A nanobody against an S24/S26 family peptidase domain

The starting design is a nanobody that sits across strands and neighbouring loops of its target, a peptidase S24/S26A/S26B/S26C domain-containing protein from Gammaproteobacteria. All structures and binding outcomes here are computed, and none comes from an assay.

Target sequence: MDLNQALIRHPSATFILIAAGESMIDAGIHPGDKLIVDRSVEAVDGKIVIAALEGELTVKRLSRKANRVQLLPANPKFKSIDITEDSEMVIWGVVMNIIHTPS

Starting nanobody: QVQLQESGGGLVQAGGSLRLSCAASGRTFSLNSMGWFRQAPGKEREFVATIDLLIGLTYYTDSVKGRFTISRDNAKNTVYLQMNSLKPDDTAVYYCAASSNTYRPLKSVSNAAYWGQGTQVTVSS

Predicted structure:
Amino acid sequence: MDLNQALIRHPSATFILIAAGESMIDAGIHPGDKLIVDRSVEAVDGKIVIAALEGELTVKRLSRKANRVQLLPANPKFKSIDITEDSEMVIWGVVMNIIHTPS
Amino acid sequence: QVQLQESGGGLVQAGGSLRLSCAASGRTFSLNSMGWFRQAPGKEREFVATIDLLIGLTYYTDSVKGRFTISRDNAKNTVYLQMNSLKPDDTAVYYCAASSNTYRPLKSVSNAAYWGQGTQVTVSS
Repeated sequence: MDLNQALIRHPSATFILIAAGESMIDAGIHPGDKLIVDRSVEAVDGKIVIAALEGELTVKRLSRKANRVQLLPANPKFKSIDITEDSEMVIWGVVMNIIHTPS
Repeated sequence: QVQLQESGGGLVQAGGSLRLSCAASGRTFSLNSMGWFRQAPGKEREFVATIDLLIGLTYYTDSVKGRFTISRDNAKNTVYLQMNSLKPDDTAVYYCAASSNTYRPLKSVSNAAYWGQGTQVTVSS
């Protein structure tokens, strides 16, 4: 089995980003990790997503409960973000895999 | 490319309801939102409602809040606009739009990448 078959479900809808922050450390995402992101996967409650929020890229866990949408960090040093009708958010896709290169 | 096909327009009395549909075909995986705009005679095309295709977050222009509901069926690549309590002022050509913009949600004409041909909605008093 090659790595593409193991990790990529929808090649034409999948791309890779490099993580650059610490807001998701408790979810196992460290700066420098490669994130495999799939645009064809529905972003349901609990998924880790890539979002452009107010023009800034971020990696967060999506919380969608009742009528409340939030982007949650996995790091107690960071604040949750409420998404309202006034927010400017575009979801890029769902993080399917985290590739950490050991040092 | 993406093609959009609207349906469901027509003539309805004030206070009535209509449901518009917009089916997307082609390279639909590149889309992040779909929505509805409308254009009354002599006026600019204006935003009505949009839905994010990945999480289902919805946005509405103020004049339709509480009366119109946008929804999606991702399996069919289709969005719907349920229009209730229709008023003569809602009379317009309704256009389906779709966006692949990675930073701006589909709330303005300039953010749309694809357009349908439009469907007429006429609300009589």

Numbering is sequential along each chain, without an antibody scheme. In CDR1, Phe29 rests on target Ala13. In CDR2, Leu54 and Ile55 cover target Ile91, while CDR3 brings Thr102 and Tyr103 against target Trp92. Framework residues Lys65 and Arg72 form salt bridges with target Glu85 and Glu42. Each variant is compared with the parent sequence, meaning the best design so far, and all substitutions are in the nanobody.

The first variant has alanine in place of Asp52, leucine in place of Tyr103 and arginine in place of Lys107, and predicted affinity rises sharply. Asp52 only grazes target Ile91, whereas alanine packs on target Val90, plausibly sparing a nonpolar surface a nearby charge. Leu103 keeps the tyrosine's contacts with target Ala52, Gly55 and Leu57 but loses Trp92. Unlike the lysine, Arg107 forms a salt bridge with target Glu88. Tyr59 and Arg104 also gain hydrogen bonds to the target backbone, while the Lys65 bridge disappears. All three substitutions enter the parent sequence, sharing the credit.

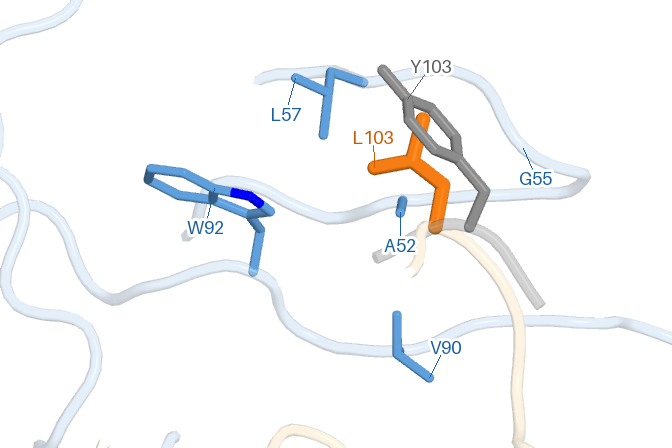
Leucine (orange) in place of Tyr103 (gray), with target Ala52, Gly55, Leu57, Val90 and Trp92 in blue. In every panel, a dashed line is a polar contact in that particular model; only those that persist from model to model count as bonds in the text.

Valine in place of Thr102, leucine in place of Val109 and serine in place of Ala113 give a predicted affinity gain. Thr102, which by now only brushes target Val90, gives way to a valine that packs on target Trp92. Exchanging a hydroxyl for a methyl may suit these nonpolar surroundings. The other two CDR3 positions make no lasting contact before or after, and Arg104 loses its salt bridge to target Glu54. This variant becomes the parent sequence.

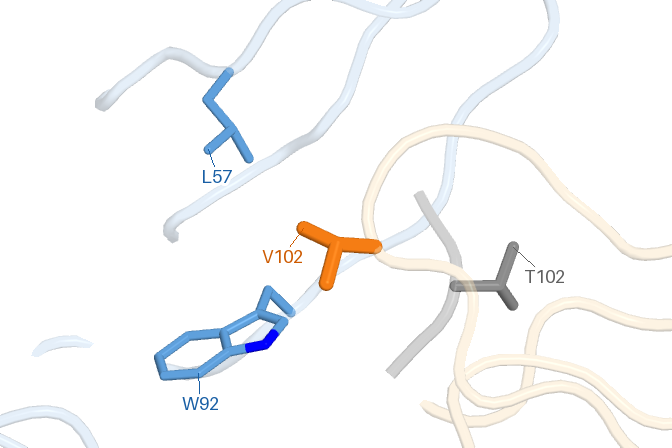
Valine in place of Thr102, beside target Leu57 and Trp92.

Leucine in place of Tyr59, phenylalanine in place of Arg104 and glutamine in place of Arg107 seem to hurt predicted binding badly. No reliable pose emerges, so only the old contacts offer clues. Tyr59 hydrogen-bonds to the backbone of target Ser87 and Met89, and both arginines pair with target Glu88. Removing the hydroxyl and both charges probably dismantles this polar network. The parent sequence stays.

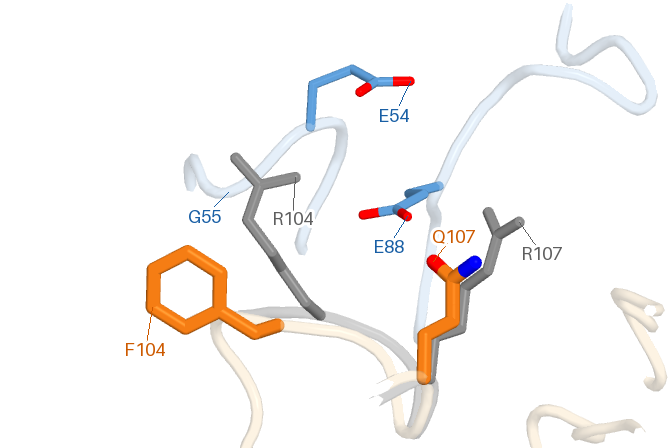
Phenylalanine in place of Arg104 and glutamine in place of Arg107, overlaid on the parent's pose near target Glu54, Gly55 and Glu88.

Relative to the parent sequence, arginine in place of Leu57, asparagine in place of Val102 and tyrosine in place of Leu103 greatly lower predicted affinity. Arg57 trades packing on target Met89 for a hydrogen bond to the target Thr84 backbone, and Asn102 scarcely reaches target Trp92. Tyr103 regains target Ala52 and Trp92, but the nanobody's Ala52 leaves target Val90 and Tyr59 loses its bond to target Met89. Those losses may outweigh the ring's extra reach, and the variant is dropped.

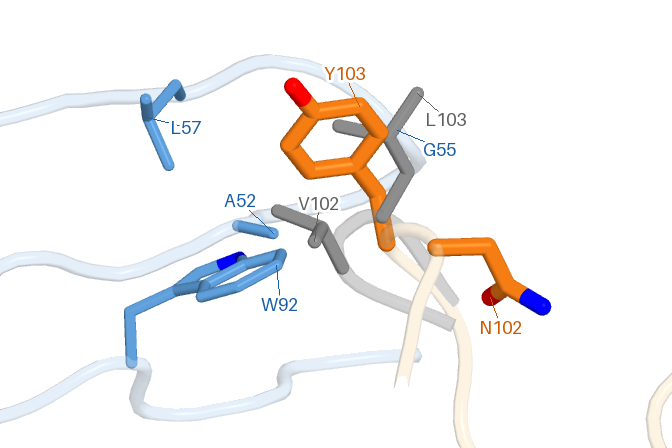
Tyrosine in place of Leu103 and asparagine in place of Val102, near target Ala52, Gly55, Leu57 and Trp92.

With tyrosine in place of Ser30, histidine in place of Pro105 and glutamine in place of Arg107, the prediction is a large affinity loss. The placement becomes uncertain. Ser30 has little contact to lose, but Pro105 packs on target Glu88 and Val90, and proline may also stiffen CDR3. Neutral glutamine again cannot replace the salt bridge to target Glu88. None is kept.

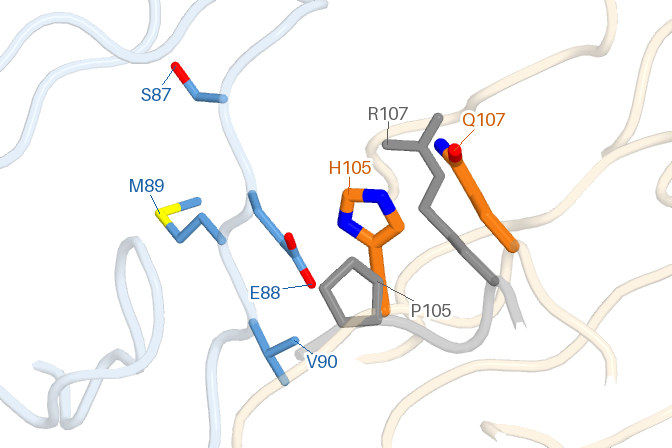
Histidine in place of Pro105 and glutamine in place of Arg107, near target Glu88 and Val90.

Isoleucine in place of Leu31, tyrosine in place of Leu54 and tryptophan in place of Leu103 appear very harmful to modelled binding, leaving no dependable pose. Leu31 is peripheral, but Leu54 packs on target Arg39 and Ile91 while its backbone bonds to that of target Ala43. Leu103 lies against target Gly55 and Leu57. Large rings may not fit these close approaches, and the parent sequence is retained.

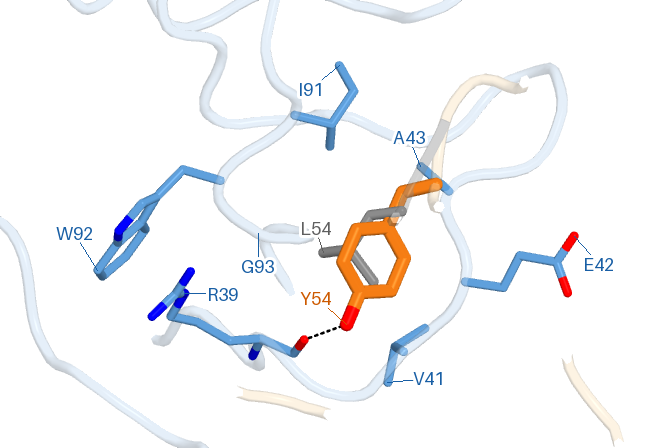
Tyrosine in place of Leu54, near target Arg39, Ala43 and Ile91.

Against the same baseline, asparagine in place of Ser30, valine in place of Leu57 and glutamate in place of Tyr59 cut predicted affinity steeply. The complex cannot be modelled with confidence. The shorter valine may miss target Met89, which the leucine reaches. Glutamate cannot donate the tyrosine's hydrogen bonds and would bring negative charge near target Glu88. The variant is set aside.

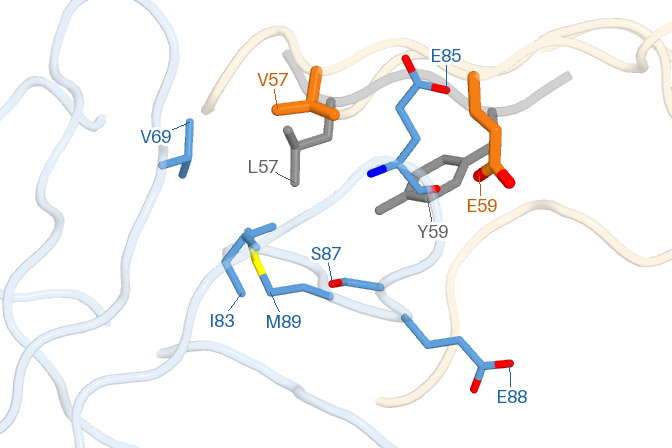
Glutamate in place of Tyr59 and valine in place of Leu57, near target Ser87, Glu88 and Met89.

Isoleucine in place of Phe29, isoleucine in place of Ala52 and proline in place of Val102 bring a gain in predicted affinity. Phe29 packs on target Ser12, Ala13 and Phe15. Ile29 keeps Ala13, reaches target Arg39 and Ser40, and hydrogen-bonds to Arg39 through its backbone. Ile52 offers target Val90 a larger nonpolar side chain, and Asn32 now packs there too. Pro102 only skims target Trp92 and its neighbours, so firm packing there looks dispensable, as does the lost contact between nanobody Leu57 and target Met89. All three join the parent sequence.

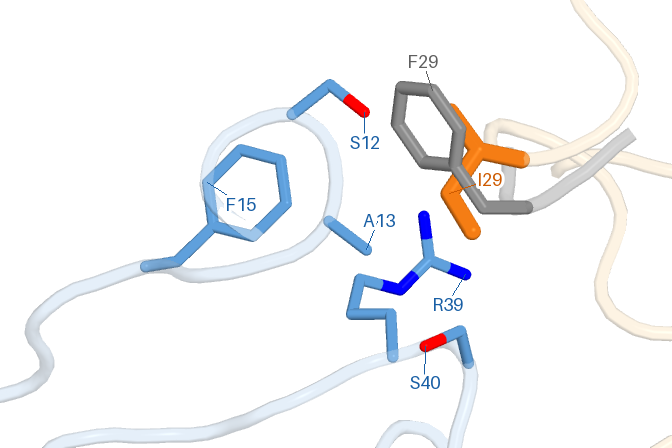
Isoleucine in place of Phe29, among target Ser12, Ala13, Phe15, Arg39 and Ser40.

Methionine in place of Ile29 and tryptophan in place of both Ile55 and Leu57 seem to set predicted binding far back. Met29 loses packing on target Arg39. Trp55 retains target Leu62 and Ile91 while spreading onto Arg64, Val69 and Met89, and Trp57 also packs on target Val69. Arg104 slips off target Gly55. The mostly added contacts do not explain the loss, and the parent sequence stands.

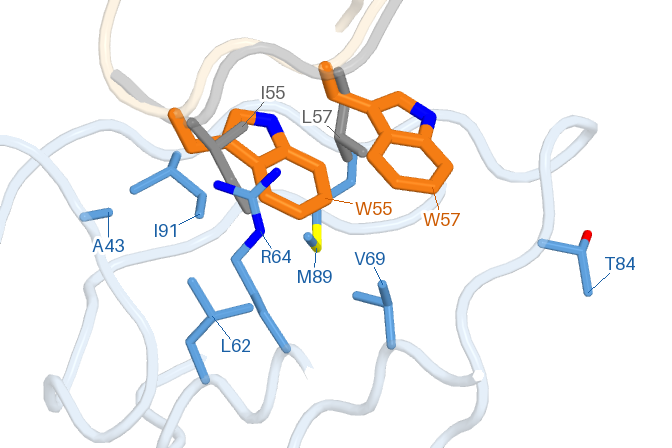
Tryptophan in place of Ile55 and Leu57, near target Leu62, Arg64, Val69, Met89 and Ile91.

Compared with the parent sequence, proline in place of Ile29, isoleucine in place of Leu54 and histidine in place of Tyr59 strongly reduce predicted affinity. Pro29 keeps the backbone bond to target Arg39 but none of the packing. Ile54 touches more of the target, yet His59 shifts to target Glu85, abandoning the tyrosine's hydrogen bonds. Ile52 leaves target Val90 and Arg107 loses its salt bridge. These losses probably dominate, and nothing is carried forward.

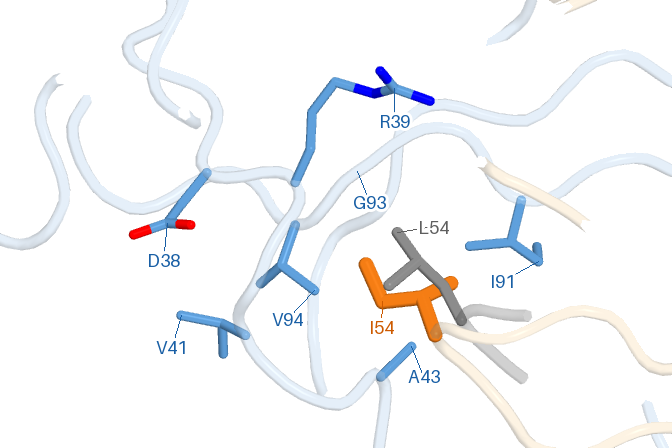
Isoleucine in place of Leu54, near target Arg39, Val41, Ala43, Ile91 and Gly93.

Tyrosine in place of Asn32, aspartate in place of Leu54 and tyrosine in place of Leu103 yield a large predicted loss, with no trustworthy pose. Asn32 hydrogen-bonds to target Arg39 and packs on target Val90, where a ring may be too bulky. Aspartate would put a charge against nonpolar target Ile91. The variant is discarded.

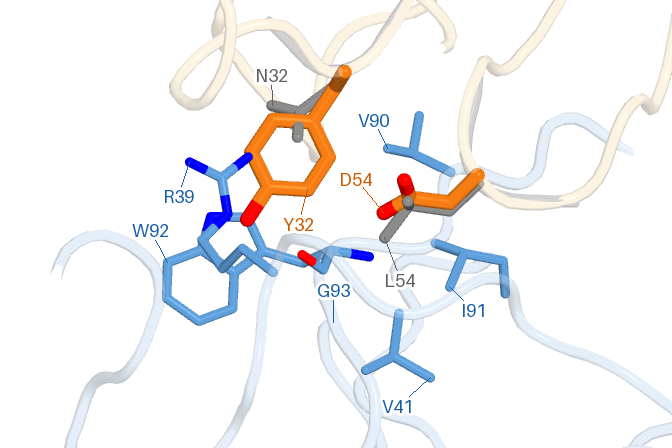
Aspartate in place of Leu54 and tyrosine in place of Asn32, overlaid on the parent's pose near target Arg39, Val90 and Ile91.

Tyrosine in place of Asn32, isoleucine in place of Leu54 and glutamate in place of Tyr59 look deeply unfavourable for predicted binding. No convincing pose forms. Each substitution has appeared in another weaker variant, though never alone. Together they threaten the hydrogen bonds to target Arg39, Ser87 and Met89, and none is adopted.

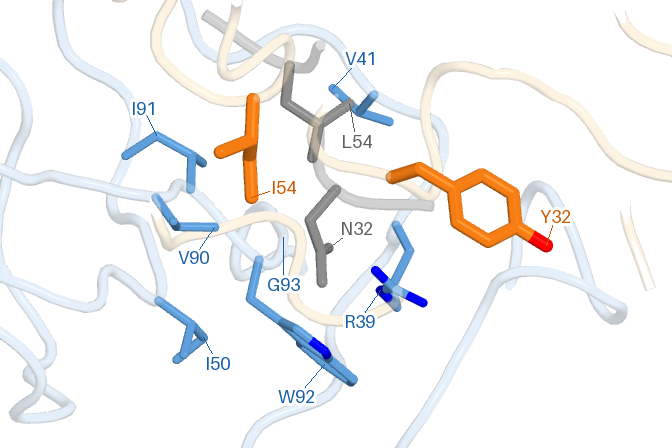
Isoleucine in place of Leu54 and tyrosine in place of Asn32, overlaid on the parent's pose near target Arg39, Val90 and Ile91.

Leucine in place of Ile29, proline in place of Leu54 and glycine in place of Leu57 take predicted affinity far below baseline, and the pose is unresolved. Proline lacks an amide hydrogen and restricts the backbone, which could upset the pairing with target Ala43. Glycine may loosen CDR2, and leucine may fit differently against target Arg39 and Ser40. The parent sequence remains.

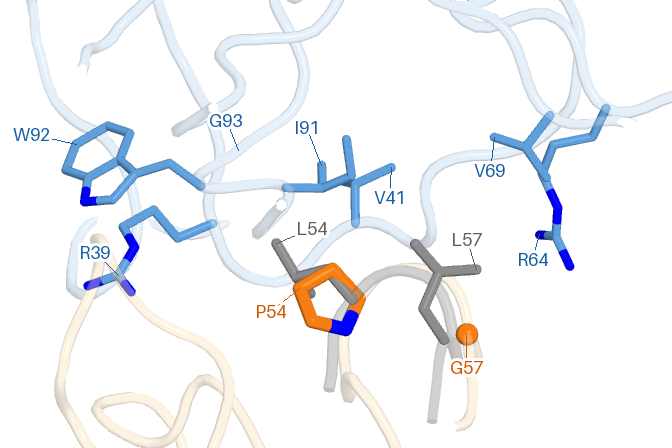
Proline in place of Leu54 and glycine in place of Leu57, near target Arg39, Arg64, Val69 and Ile91.

For aspartate in place of Leu57, phenylalanine in place of Pro102 and asparagine in place of Leu103, the computed result is a heavy affinity loss without a credible pose. The first two original residues touch the target only lightly, but Leu103 packs on target Gly55 and Leu57. Polar asparagine probably suits that patch poorly, and phenylalanine may crowd it. These substitutions are left behind.

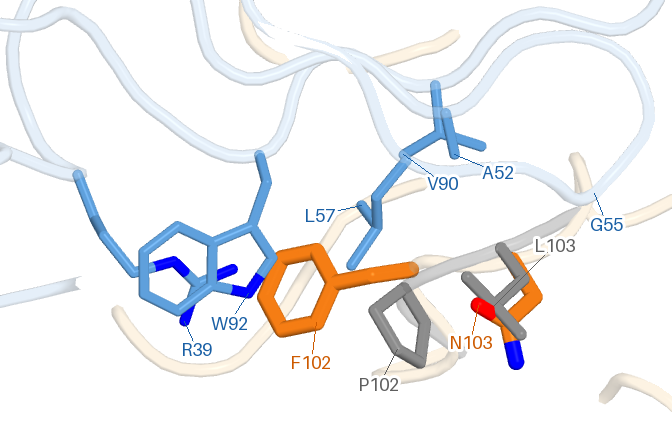
Asparagine in place of Leu103 and phenylalanine in place of Pro102, overlaid on the parent's pose near target Gly55, Leu57 and Trp92.

Phenylalanine in place of Ile29, tyrosine in place of Asn32 and lysine in place of Arg104 seem to damage predicted binding severely. The model finds no firm placement. The first two put contacts with target Arg39 at risk. Lysine preserves charge but lacks the broad guanidinium group that may let Arg104 span target Glu54 and Glu88. The parent sequence is unchanged.

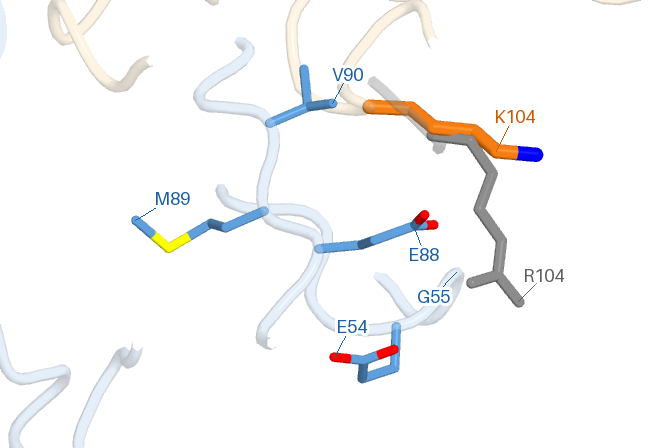
Lysine in place of Arg104, overlaid on the parent's pose near target Glu54, Gly55 and Glu88.

Set against the parent sequence, alanine in place of Leu57, arginine in place of Leu103 and lysine in place of Arg104 lower predicted affinity substantially. Ala57 loses even the leucine's glancing contacts. Arg103 still packs on target Gly55 and Leu57 and adds a hydrogen bond to the Gly55 backbone. Lys104 keeps the bridge to target Glu88 but lets go of Glu54 and Gly55, suggesting that charge alone is insufficient. The variant is not kept.

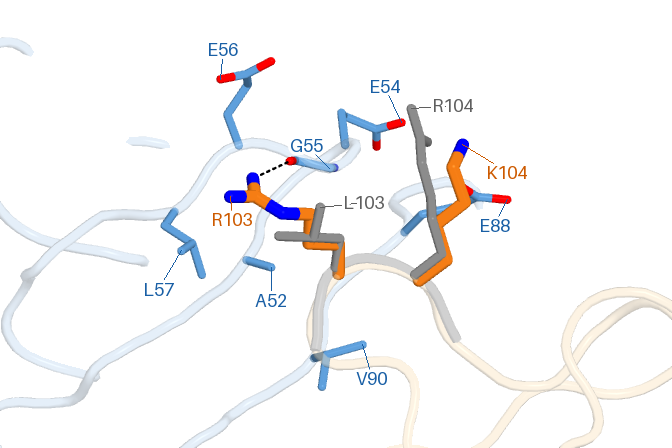
Arginine in place of Leu103 and lysine in place of Arg104, near target Glu54, Gly55, Leu57 and Glu88.

The best design overall is the eighth variant, with a confidently modelled interface and far higher predicted affinity than the start.

Final nanobody: QVQLQESGGGLVQAGGSLRLSCAASGRTISLNSMGWFRQAPGKEREFVATIILLIGLTYYTDSVKGRFTISRDNAKNTVYLQMNSLKPDDTAVYYCAASSNPLRPLRSLSNASYWGQGTQVTVSS

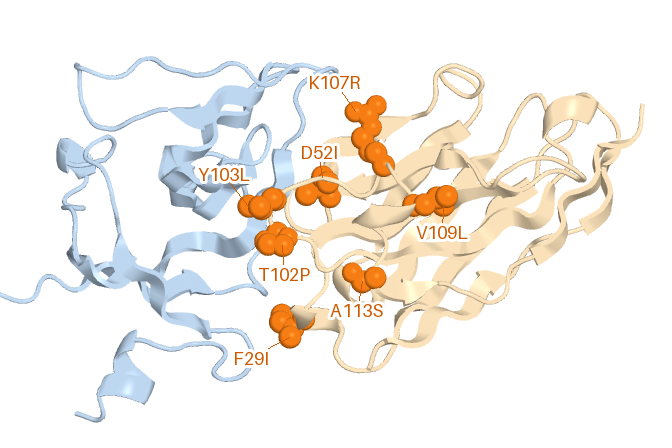
The final complex, with the target pale blue, the nanobody pale orange and side chains that differ from the start as orange spheres.

Because substitutions come in groups, individual preferences remain inferences. The predictions favor medium-sized aliphatic side chains on the nanobody: Ile29 against target Ala13, Arg39 and Ser40, Ile52 on target Val90, Leu54 and Ile55 over target Ile91, and Leu103 against target Gly55 and Leu57. Compact prolines suit positions 102 and 105.

Around this packing, they favor Asn32 bonding to target Arg39, Tyr59 bonding to the backbone of target Ser87 and Met89, Arg72 pairing with target Glu42, and arginines at 104 and 107 meeting target Glu88. They weigh against large rings at nanobody positions 32, 54, 55 and 103, acidic residues at 54, 57 and 59, and replacing Tyr59 or either CDR3 arginine. Extra contacts appear to be worth little when they come at the expense of these anchors.